# Shaping a minibinder against a FeoA-like domain

The binder covers a surface formed by the target's N-terminal tail, several strands, one side of a helix and the loop that follows it. The target is a ferrous iron transporter FeoA-like domain-containing protein from the Bacteroidota/Chlorobiota group, and the binder is a helical protein of 63 residues. All structures and binding outcomes here are computed predictions, not experimental findings.

Target sequence: MPEKATLALHDAELNTLYMVGRVKDQNPELLRYLEKKGVLPGVELTIVEKAPFNGPVAISLAGQVLSIGFAIAQDIFLIQPNQQ

Starting binder: SPLTEDEKTIQAFMNYYRYLRRQGYPAPEIIEYIMEKAKGFGAPPDVRARLRRRLEEQAAREQ

Predicted structure:
């Protein structure tokens, strides 16, 4: 399966609609945590705030706000759902 | 009524299936890719069985 998503969460623009494309991770416990929080391929989100100095990223997802640490945000890759 | 957590999971993967179909990937390849990801994210076996059934139904409607 070709690569489908290349924009990391920490590089994404505020207040722009994205869809989670893939999560790059070798840690099954992290994937299970993300699943429980609803961070899955196909879920839509927006970036609410990015803290400075490699701080956490706040996202709005499924009617809730989540804070994602910088290291994890580097491993969540996004697409714009209406991109041709 | 609000969607169950299992239904929210299924809808997320269905949304990704639709995206990948719009990108031109064949349905059988997408289905196996999604089933691998659902297992990796820890979706329970009964949820994965429901997901596969919905993906296959969607693919059949596209023929």
């Amino acid at each position: 399966m070709p690569e489908k998503a290349t924009l990391a969460l920490h590089d994404a623009e505020l207040n722009t609609l994205y869809m989670v494309g893939r999560v790059k991770d070798q840690n099954p416990e992290l994937l299970r945590y993300l699943e429980k929080k609803g961070v899955l391929p196909g879920v839509e989100l927006t970036i609410v705030e990015k803290a400075p100095f490699n701080g956490p990223v706040a996202i709005s997802l499924a009617g809730q706000v989540l804070s994602i640490g910088f290291a994890i945000a580097q491993d969540i890759f996004l697409i714009q759902p209406n991109q041709q | 009524s609000p969607l169950t957590e299992d239904e929210k999971t299924i809808q997320a993967f269905m949304n990704y299936y639709r995206y990948l179909r719009r990108q031109g990937y064949p349905a059988p390849e997408i289905i196996e890719y999604i089933m691998e990801k659902a297992k990796g994210f820890g979706a329970p076996p009964d949820v994965r069985a429901r997901l596969r059934r919905r993906l296959e139904e969607q693919a059949a409607r596209e023929q």

The binder's first helix lays Thr9, Ala12, Phe13 and Asn15 along the target's Leu40–Pro41–Gly42 stretch, while its Tyr16 and Tyr19 reach the strands. Binder Tyr25 and Tyr33 meet the target's tail, and binder Phe41 sits between the target's helix and loop.

Each trial makes one or more swaps in the binder, starting from the best design so far, called the reference, and is judged against it.

## 1. Phe13Ile and Phe41Tyr

The Phe13Ile, Phe41Tyr variant underperforms the reference in predicted binding and is set aside. In the reference, both rings rest on target Leu40 and Pro41, and Phe41 also meets target Val23, Leu31 and Glu35. The variant has no reliable modelled placement, so we can only infer that this largely nonpolar patch disfavors an added hydroxyl, a lost ring, or both.

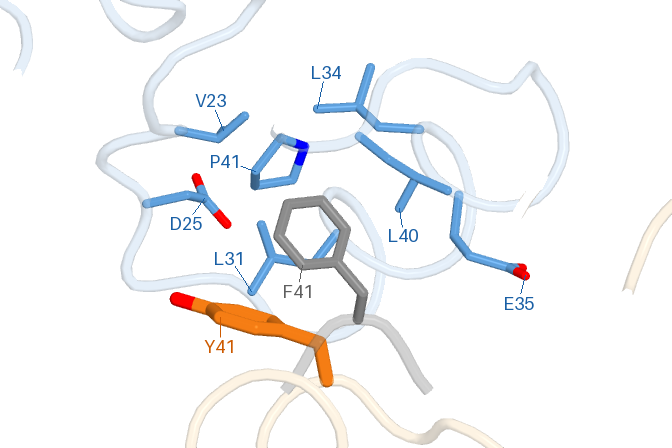
Phe41Tyr overlaid on the reference pose, with the old side chain gray, the new one orange, and target residues including Val23, Leu31 and Leu40 blue. Each close-up shows one of several predicted models, with close polar atoms joined by dashes; the text counts only contacts that most of the models share.

## 2. Glu5Lys

Carrying Glu5Lys, the binder is predicted to bind far better and becomes the reference. Glu5, early in the first helix, has no steady partner, whereas lysine forms a salt bridge with target Glu35 and lies against target Lys36. The charge reversal plausibly turns repulsion into attraction. Elsewhere, binder Ala12 gains target Val43, while binder Tyr16 loses contact with target Met19 and Gly42.

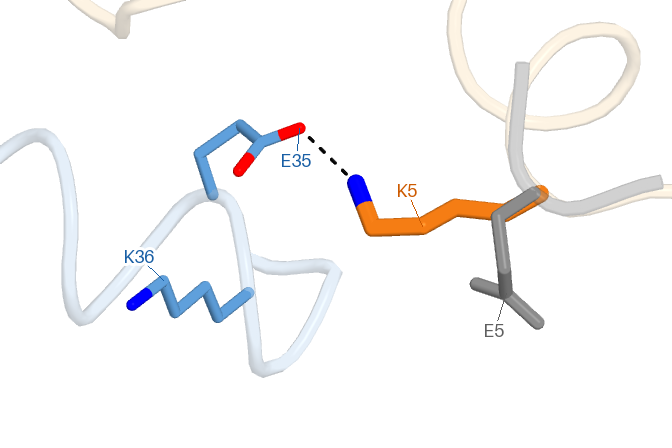
Glu5Lys beside target Glu35 and Lys36.

## 3. Phe13Met, Asn15Arg and Glu29Arg

The Phe13Met, Asn15Arg, Glu29Arg variant is expected to bind less strongly and is dropped. Met13 keeps target Pro41 but loses target Leu40. Arg15 retains the hydrogen bond to the backbone of target Gly42 and reaches target Met19 and Glu44, while Arg29 firms up a faint contact with target Met1. Added contacts need not improve a design, and no single swap can be blamed here.

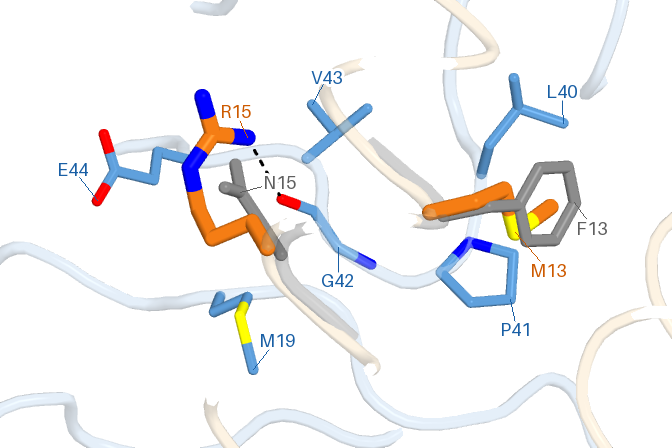
Asn15Arg and Phe13Met near target Met19, Leu40, Pro41, Gly42 and Glu44.

## 4. Asn15Arg, Glu29Asp and Ala43Ile

The Asn15Arg, Glu29Asp, Ala43Ile variant outperforms the reference in modelled binding, and all three swaps carry forward. Ile43, in a loop, rests against target Glu35, where alanine had no steady contact. Arg15 keeps the bond to target Gly42, and Asp29, like glutamate, only grazes target Met1.

Binder Tyr16 trades its hydrogen bond to target Gly21 for contact with target Glu3, and binder Phe13 and Tyr25 lose packing against target Leu40 and Pro2, respectively. Isoleucine's added surface may explain the gain, but it is not tested alone.

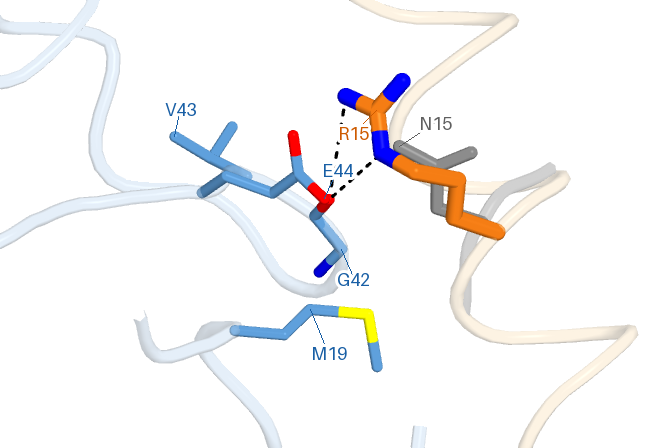
Asn15Arg with target Met19, Gly42, Val43 and Glu44.

## 5. Tyr25Lys

Carrying Tyr25Lys, the binder is predicted to bind far worse, so tyrosine stays. From the loop between the binder's helices, Tyr25 covers target Met1 and hydrogen-bonds to the backbone of target Pro2. Lysine holds neither, suggesting that a flexible, charged chain cannot support the tail as a ring does. Binder Tyr16 also loses packing with target Glu3, as do binder Phe41 and Ile43 with target Glu35.

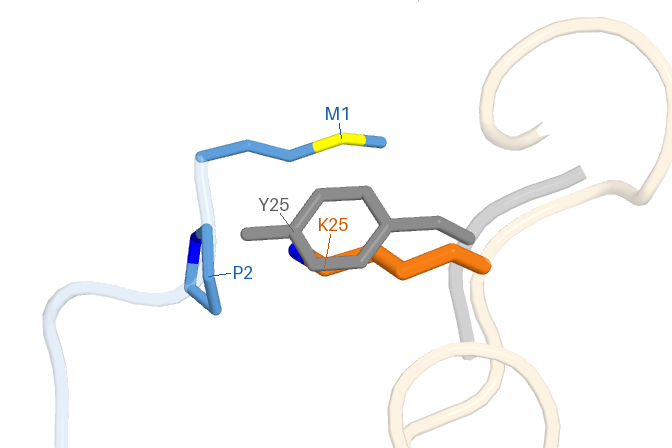
Tyr25Lys beside target Met1 and Pro2.

## 6. Tyr16Lys and Tyr19Glu

The Tyr16Lys, Tyr19Glu variant is expected to bind much less strongly and is discarded. In the reference, Tyr16 hydrogen-bonds to target Glu3 and lies over target Gly21, Pro41 and Ile79, while Tyr19 covers target Met19, Ile79 and Gln83. No dependable complex emerges for the variant. Placing charges on this mostly nonpolar surface probably strips water from them with little in return.

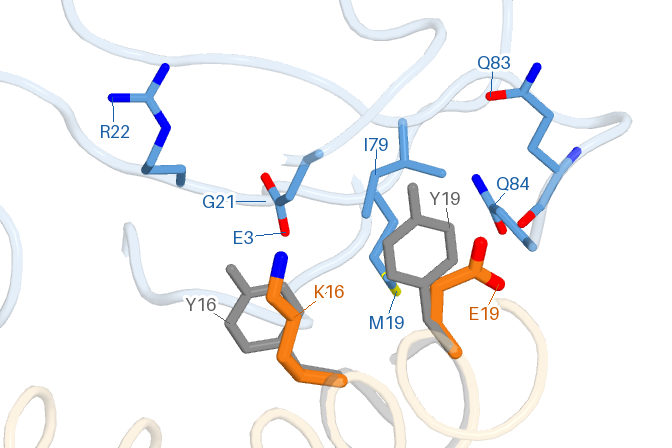
Tyr16Lys and Tyr19Glu overlaid on the reference pose, near target Glu3, Met19, Gly21 and Ile79.

## 7. Tyr16Phe and Tyr19Val

The Tyr16Phe, Tyr19Val variant falls far short of the reference in predicted binding and is not kept. Its placement is again uncertain, although both new side chains are nonpolar. Phenylalanine lacks the hydroxyl for bonding to target Glu3, and valine has less reach toward target Met19 and Ile79. Hydrophobicity alone appears insufficient for this pair.

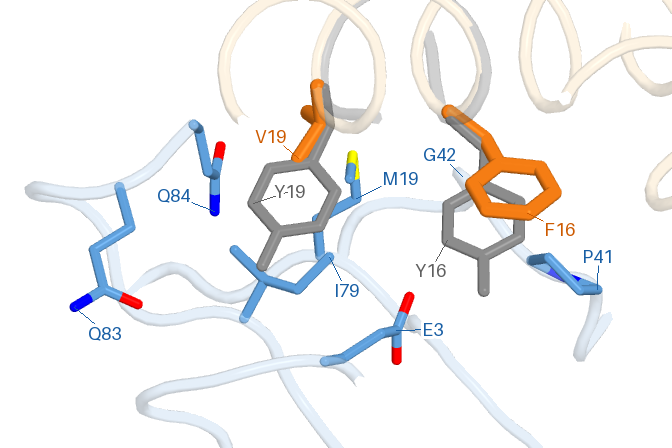
Tyr16Phe and Tyr19Val overlaid on the reference pose, near target Glu3, Met19, Pro41 and Ile79.

## 8. Ala12Gly and Ile43Val

With Ala12Gly and Ile43Val, the binder is computed to bind worse, and the reference stands. Each swap removes a carbon. Ala12's snug fit against target Gly42 and Val43 becomes a glancing one, as does Ile43's against target Glu35. New contacts from binder Lys5 and Arg15 do not compensate. Looser packing is a likely cause, and glycine may also destabilize the helix.

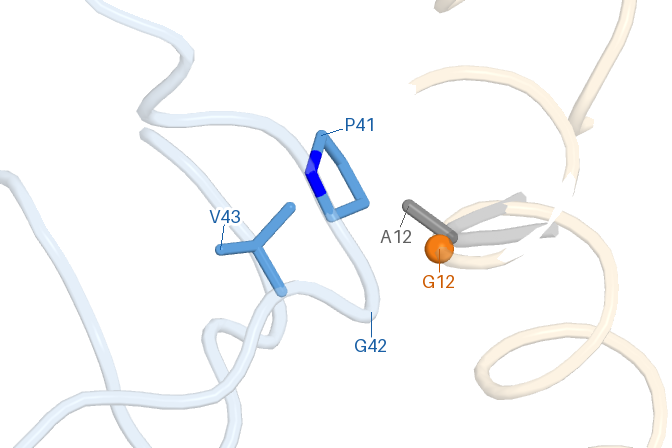
Ala12Gly facing target Pro41, Gly42 and Val43.

## 9. Tyr25Lys, Asp29Tyr and Ile30Thr

The Tyr25Lys, Asp29Tyr, Ile30Thr variant is predicted to bind much less strongly and is dropped. In the reference, Tyr25 and the second helix's Ile30 cradle target Met1, with Asp29 at the fringe. The variant cannot be placed with confidence. Tyr25Lys was already costly alone, so the effect of its companions is unknown.

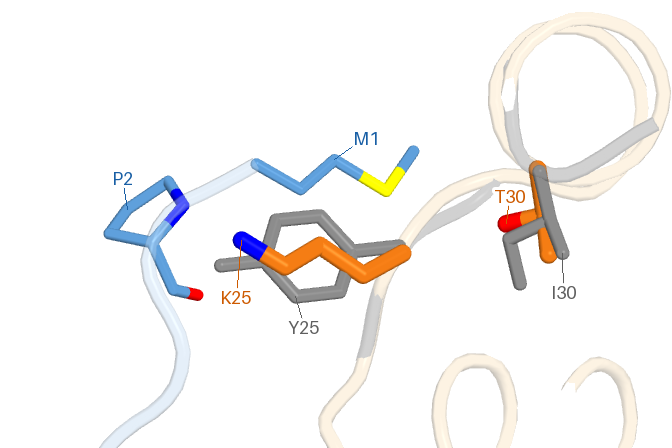
Tyr25Lys and Ile30Thr overlaid on the reference pose, beside target Met1 and Pro2.

## 10. Lys5Asp and Leu20Met

The Lys5Asp, Leu20Met variant greatly underperforms the reference in computed binding and is set aside. Asp5 gives up the salt bridge to target Glu35 and finds no other partner. Met20, further along the first helix, keeps leucine's contact with target Met1 but loses target Glu3. The result fits trial 2's preference for lysine over an acid, though Leu20Met may contribute.

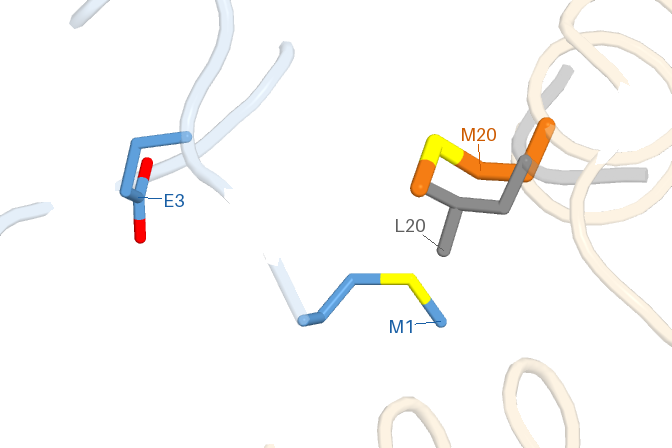
Leu20Met with target Met1 and Glu3.

## 11. Tyr16Phe and Gln23Phe

Carrying Tyr16Phe and Gln23Phe, the binder is predicted to bind far worse, and neither swap is kept. Phe16 still covers target Gly21 and Pro41 but no longer engages target Glu3 or Ile79. Binder Tyr25 also loses its bond to target Pro2. Phe23 settles against target Gln83, which glutamine only brushed, and binder Arg15 gains packing. We may infer that Tyr16's hydroxyl helps position the target's tail, although this pair cannot establish it.

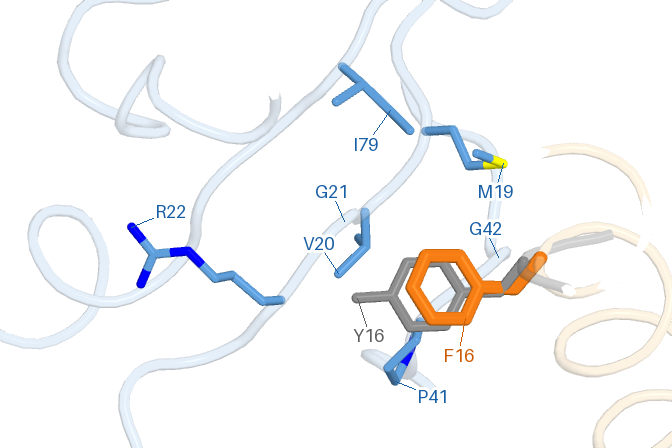
Tyr16Phe among target Met19, Gly21, Pro41 and Ile79.

## 12. Arg15Val and Phe41Trp

The Arg15Val, Phe41Trp variant is expected to bind much less strongly, leaving the reference unchanged. Its modelled arrangement is too uncertain to interpret. Tryptophan may be too bulky for Phe41's site among target Val23, Leu31 and Leu40. Valine, which is poorly suited to helices, may disturb the spot where Arg15 bonds to target Gly42.

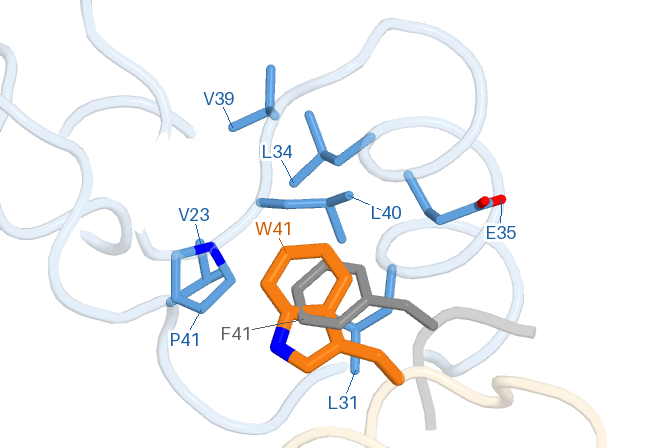
Phe41Trp among target Val23, Leu31, Glu35, Leu40 and Pro41.

## 13. Tyr16Ala and Lys37Ser

The Tyr16Ala, Lys37Ser variant trails the reference by a wide margin in predicted binding and is discarded. Of Tyr16's partners, alanine retains only target Pro41. Ser37, in the second helix, skims that proline, where lysine had no steady contact. Binder Leu20 now reaches target Pro2, but binder Tyr25 loses its hydrogen bond there. Removing the large Tyr16 side chain seems the likelier cause.

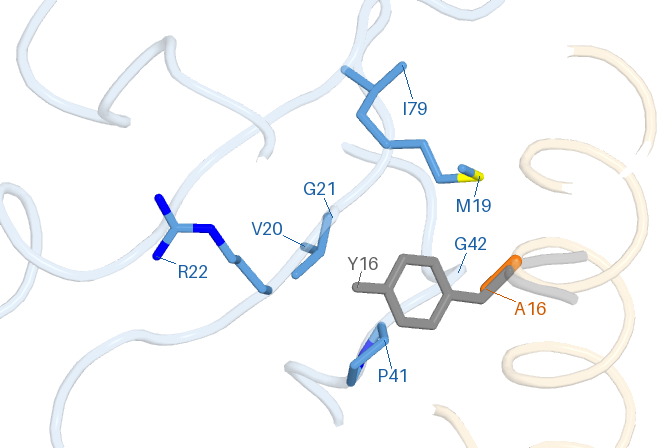
Tyr16Ala opposite target Gly21, Pro41 and Ile79.

## 14. Thr9Phe, Asp29Leu and Phe41Met

With Thr9Phe, Asp29Leu and Phe41Met, the binder is modelled to bind far worse, and the reference holds. Met41 keeps only target Leu40, losing target Val23, Leu31, Glu35 and Pro41. Phe9 adds target Glu35 to threonine's contact with target Leu40, and Leu29 has no steady partner. Near the target's tail, contacts shift, with binder Tyr16 losing its packing against target Glu3. An underfilled site at position 41 is a reasonable but unproven explanation.

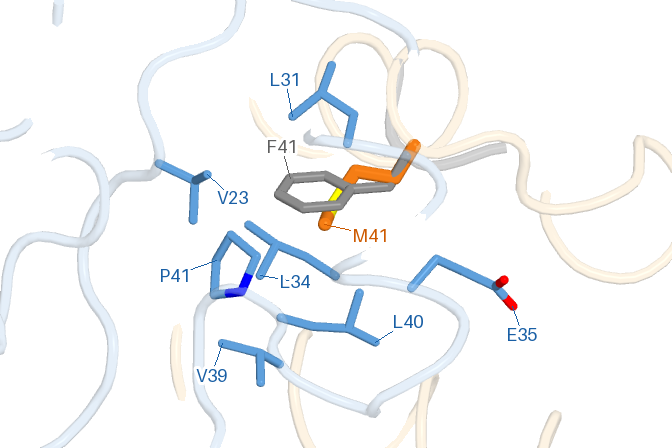
Phe41Met among target Val23, Leu31, Glu35, Leu40 and Pro41.

## 15. Gly40Ala

The Gly40Ala variant is predicted to bind about as strongly, and the reference keeps glycine. Gly40, in the second helix, just brushes target Leu31, and alanine adds only a similarly faint contact with target Asp25. Binder Tyr25 regains packing against target Pro2. This edge position apparently has room for a methyl group but little use for it.

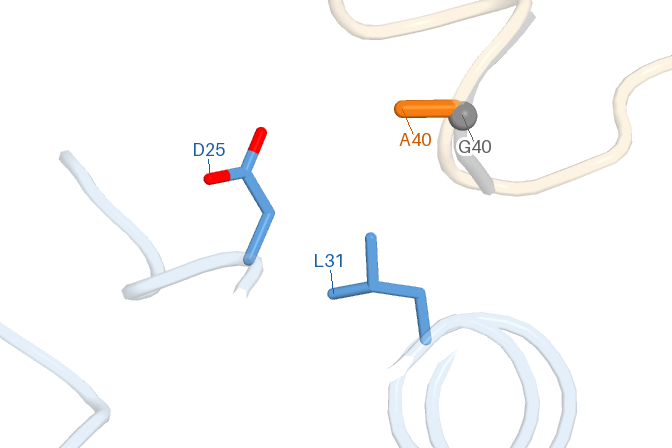
Gly40Ala near target Asp25 and Leu31.

## 16. Tyr25His and Lys37Thr

The Tyr25His, Lys37Thr variant outperforms the reference in predicted binding and replaces it. His25 preserves tyrosine's contact with target Met1 and its bond to the backbone of target Pro2, and also nestles against that proline. Thr37 makes a light new contact with target Pro41.

Nearby, binder Tyr19 gains target Glu3, and binder Gln23 lies against target Lys4 and hydrogen-bonds to its backbone. Unlike lysine, histidine retains a flat ring, and its smaller size may let the tail sit closer. A contribution from Thr37 cannot be excluded.

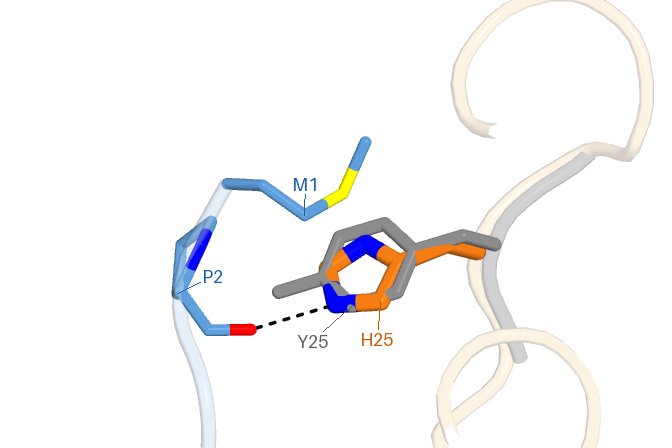
Tyr25His beside target Met1 and Pro2.

## 17. Tyr16Lys

Carrying Tyr16Lys, the binder is expected to bind far worse, so tyrosine remains. Tyr16 bonds to target Glu3 and covers target Gly21 and Pro41, whereas the variant yields no trustworthy complex. This swap isolates position 16. Lysine could in principle pair with the glutamate, but charge apparently cannot replace the ring and its hydroxyl.

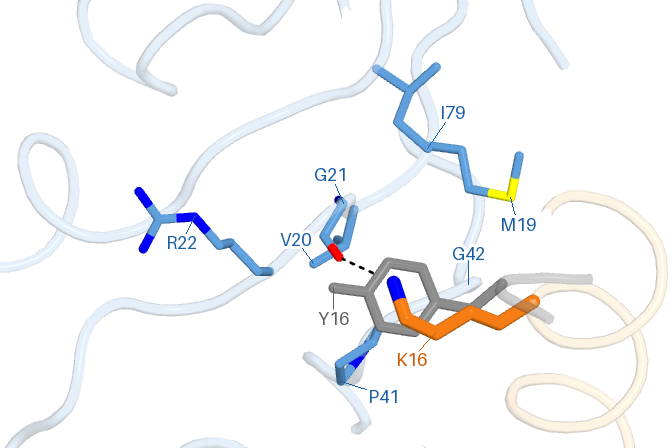
Tyr16Lys near target Met19, Gly21, Arg22 and Pro41.

## 18. Phe13Asn, Arg22Lys and Gln23Lys

The Phe13Asn, Arg22Lys, Gln23Lys variant is predicted to bind much less strongly and is dropped. Asn13 scarcely reaches target Pro41, which phenylalanine covered. Late in the first helix, Lys22 loses arginine's contact with target Gln84, and Lys23 loses glutamine's hold on target Lys4. Binder Tyr16 and Tyr19 also lose their hydrogen bonds to the tail. Despite some new packing elsewhere, both the target's loop and its tail seem less well held, and the swaps' effects cannot be separated.

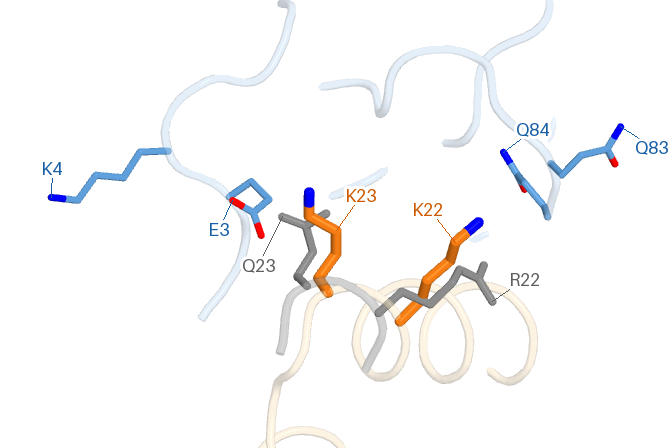
Gln23Lys and Arg22Lys with target Glu3, Lys4, Gln83 and Gln84.

## The resulting design

The best design comes from trial 16 and carries Glu5Lys, Asn15Arg, Tyr25His, Glu29Asp, Lys37Thr and Ala43Ile. It is predicted to bind far better than the start, with a confidently modelled interface.

Final binder: SPLTKDEKTIQAFMRYYRYLRRQGHPAPDIIEYIMETAKGFGIPPDVRARLRRRLEEQAAREQ

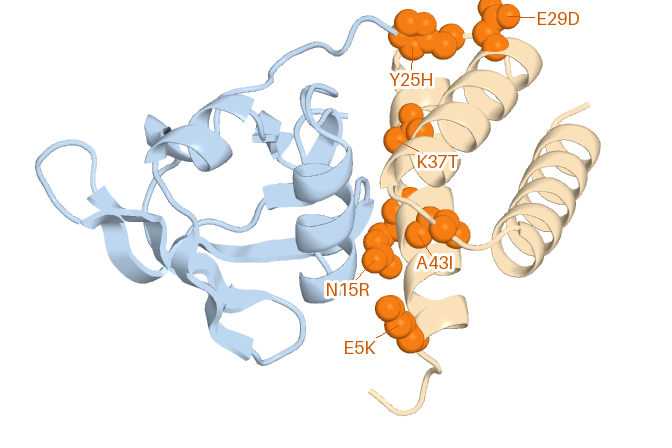
The whole final complex, with the target pale blue, the binder pale orange and side chains that differ from the start as orange spheres.

## What this target wants

The clearest lessons come from single swaps at binder positions 5, 16 and 25. The predictions favor a positive charge at 5, facing target Glu35. At 16 they favor tyrosine, which covers target Gly21 and Pro41 while bonding to target Glu3. At 25 they favor a hydrogen-bonding ring, histidine or tyrosine, against target Met1 and Pro2.

Combined swaps give more tentative support to binder Phe41 in the target's nonpolar hollow, Phe13 on the target's loop and Tyr19 over its strands. They also favor the close packing of binder Ala12 and Ile43, and binder Gln23 as a partner for the tail's backbone.

The predictions argue against an acid at binder position 5, lysine at 16 or 25 and, less certainly, resizing the side chain at 41 or trimming those at 12 and 43. In these models, extra contacts at the edge do not make up for disturbing the aromatic center of the interface.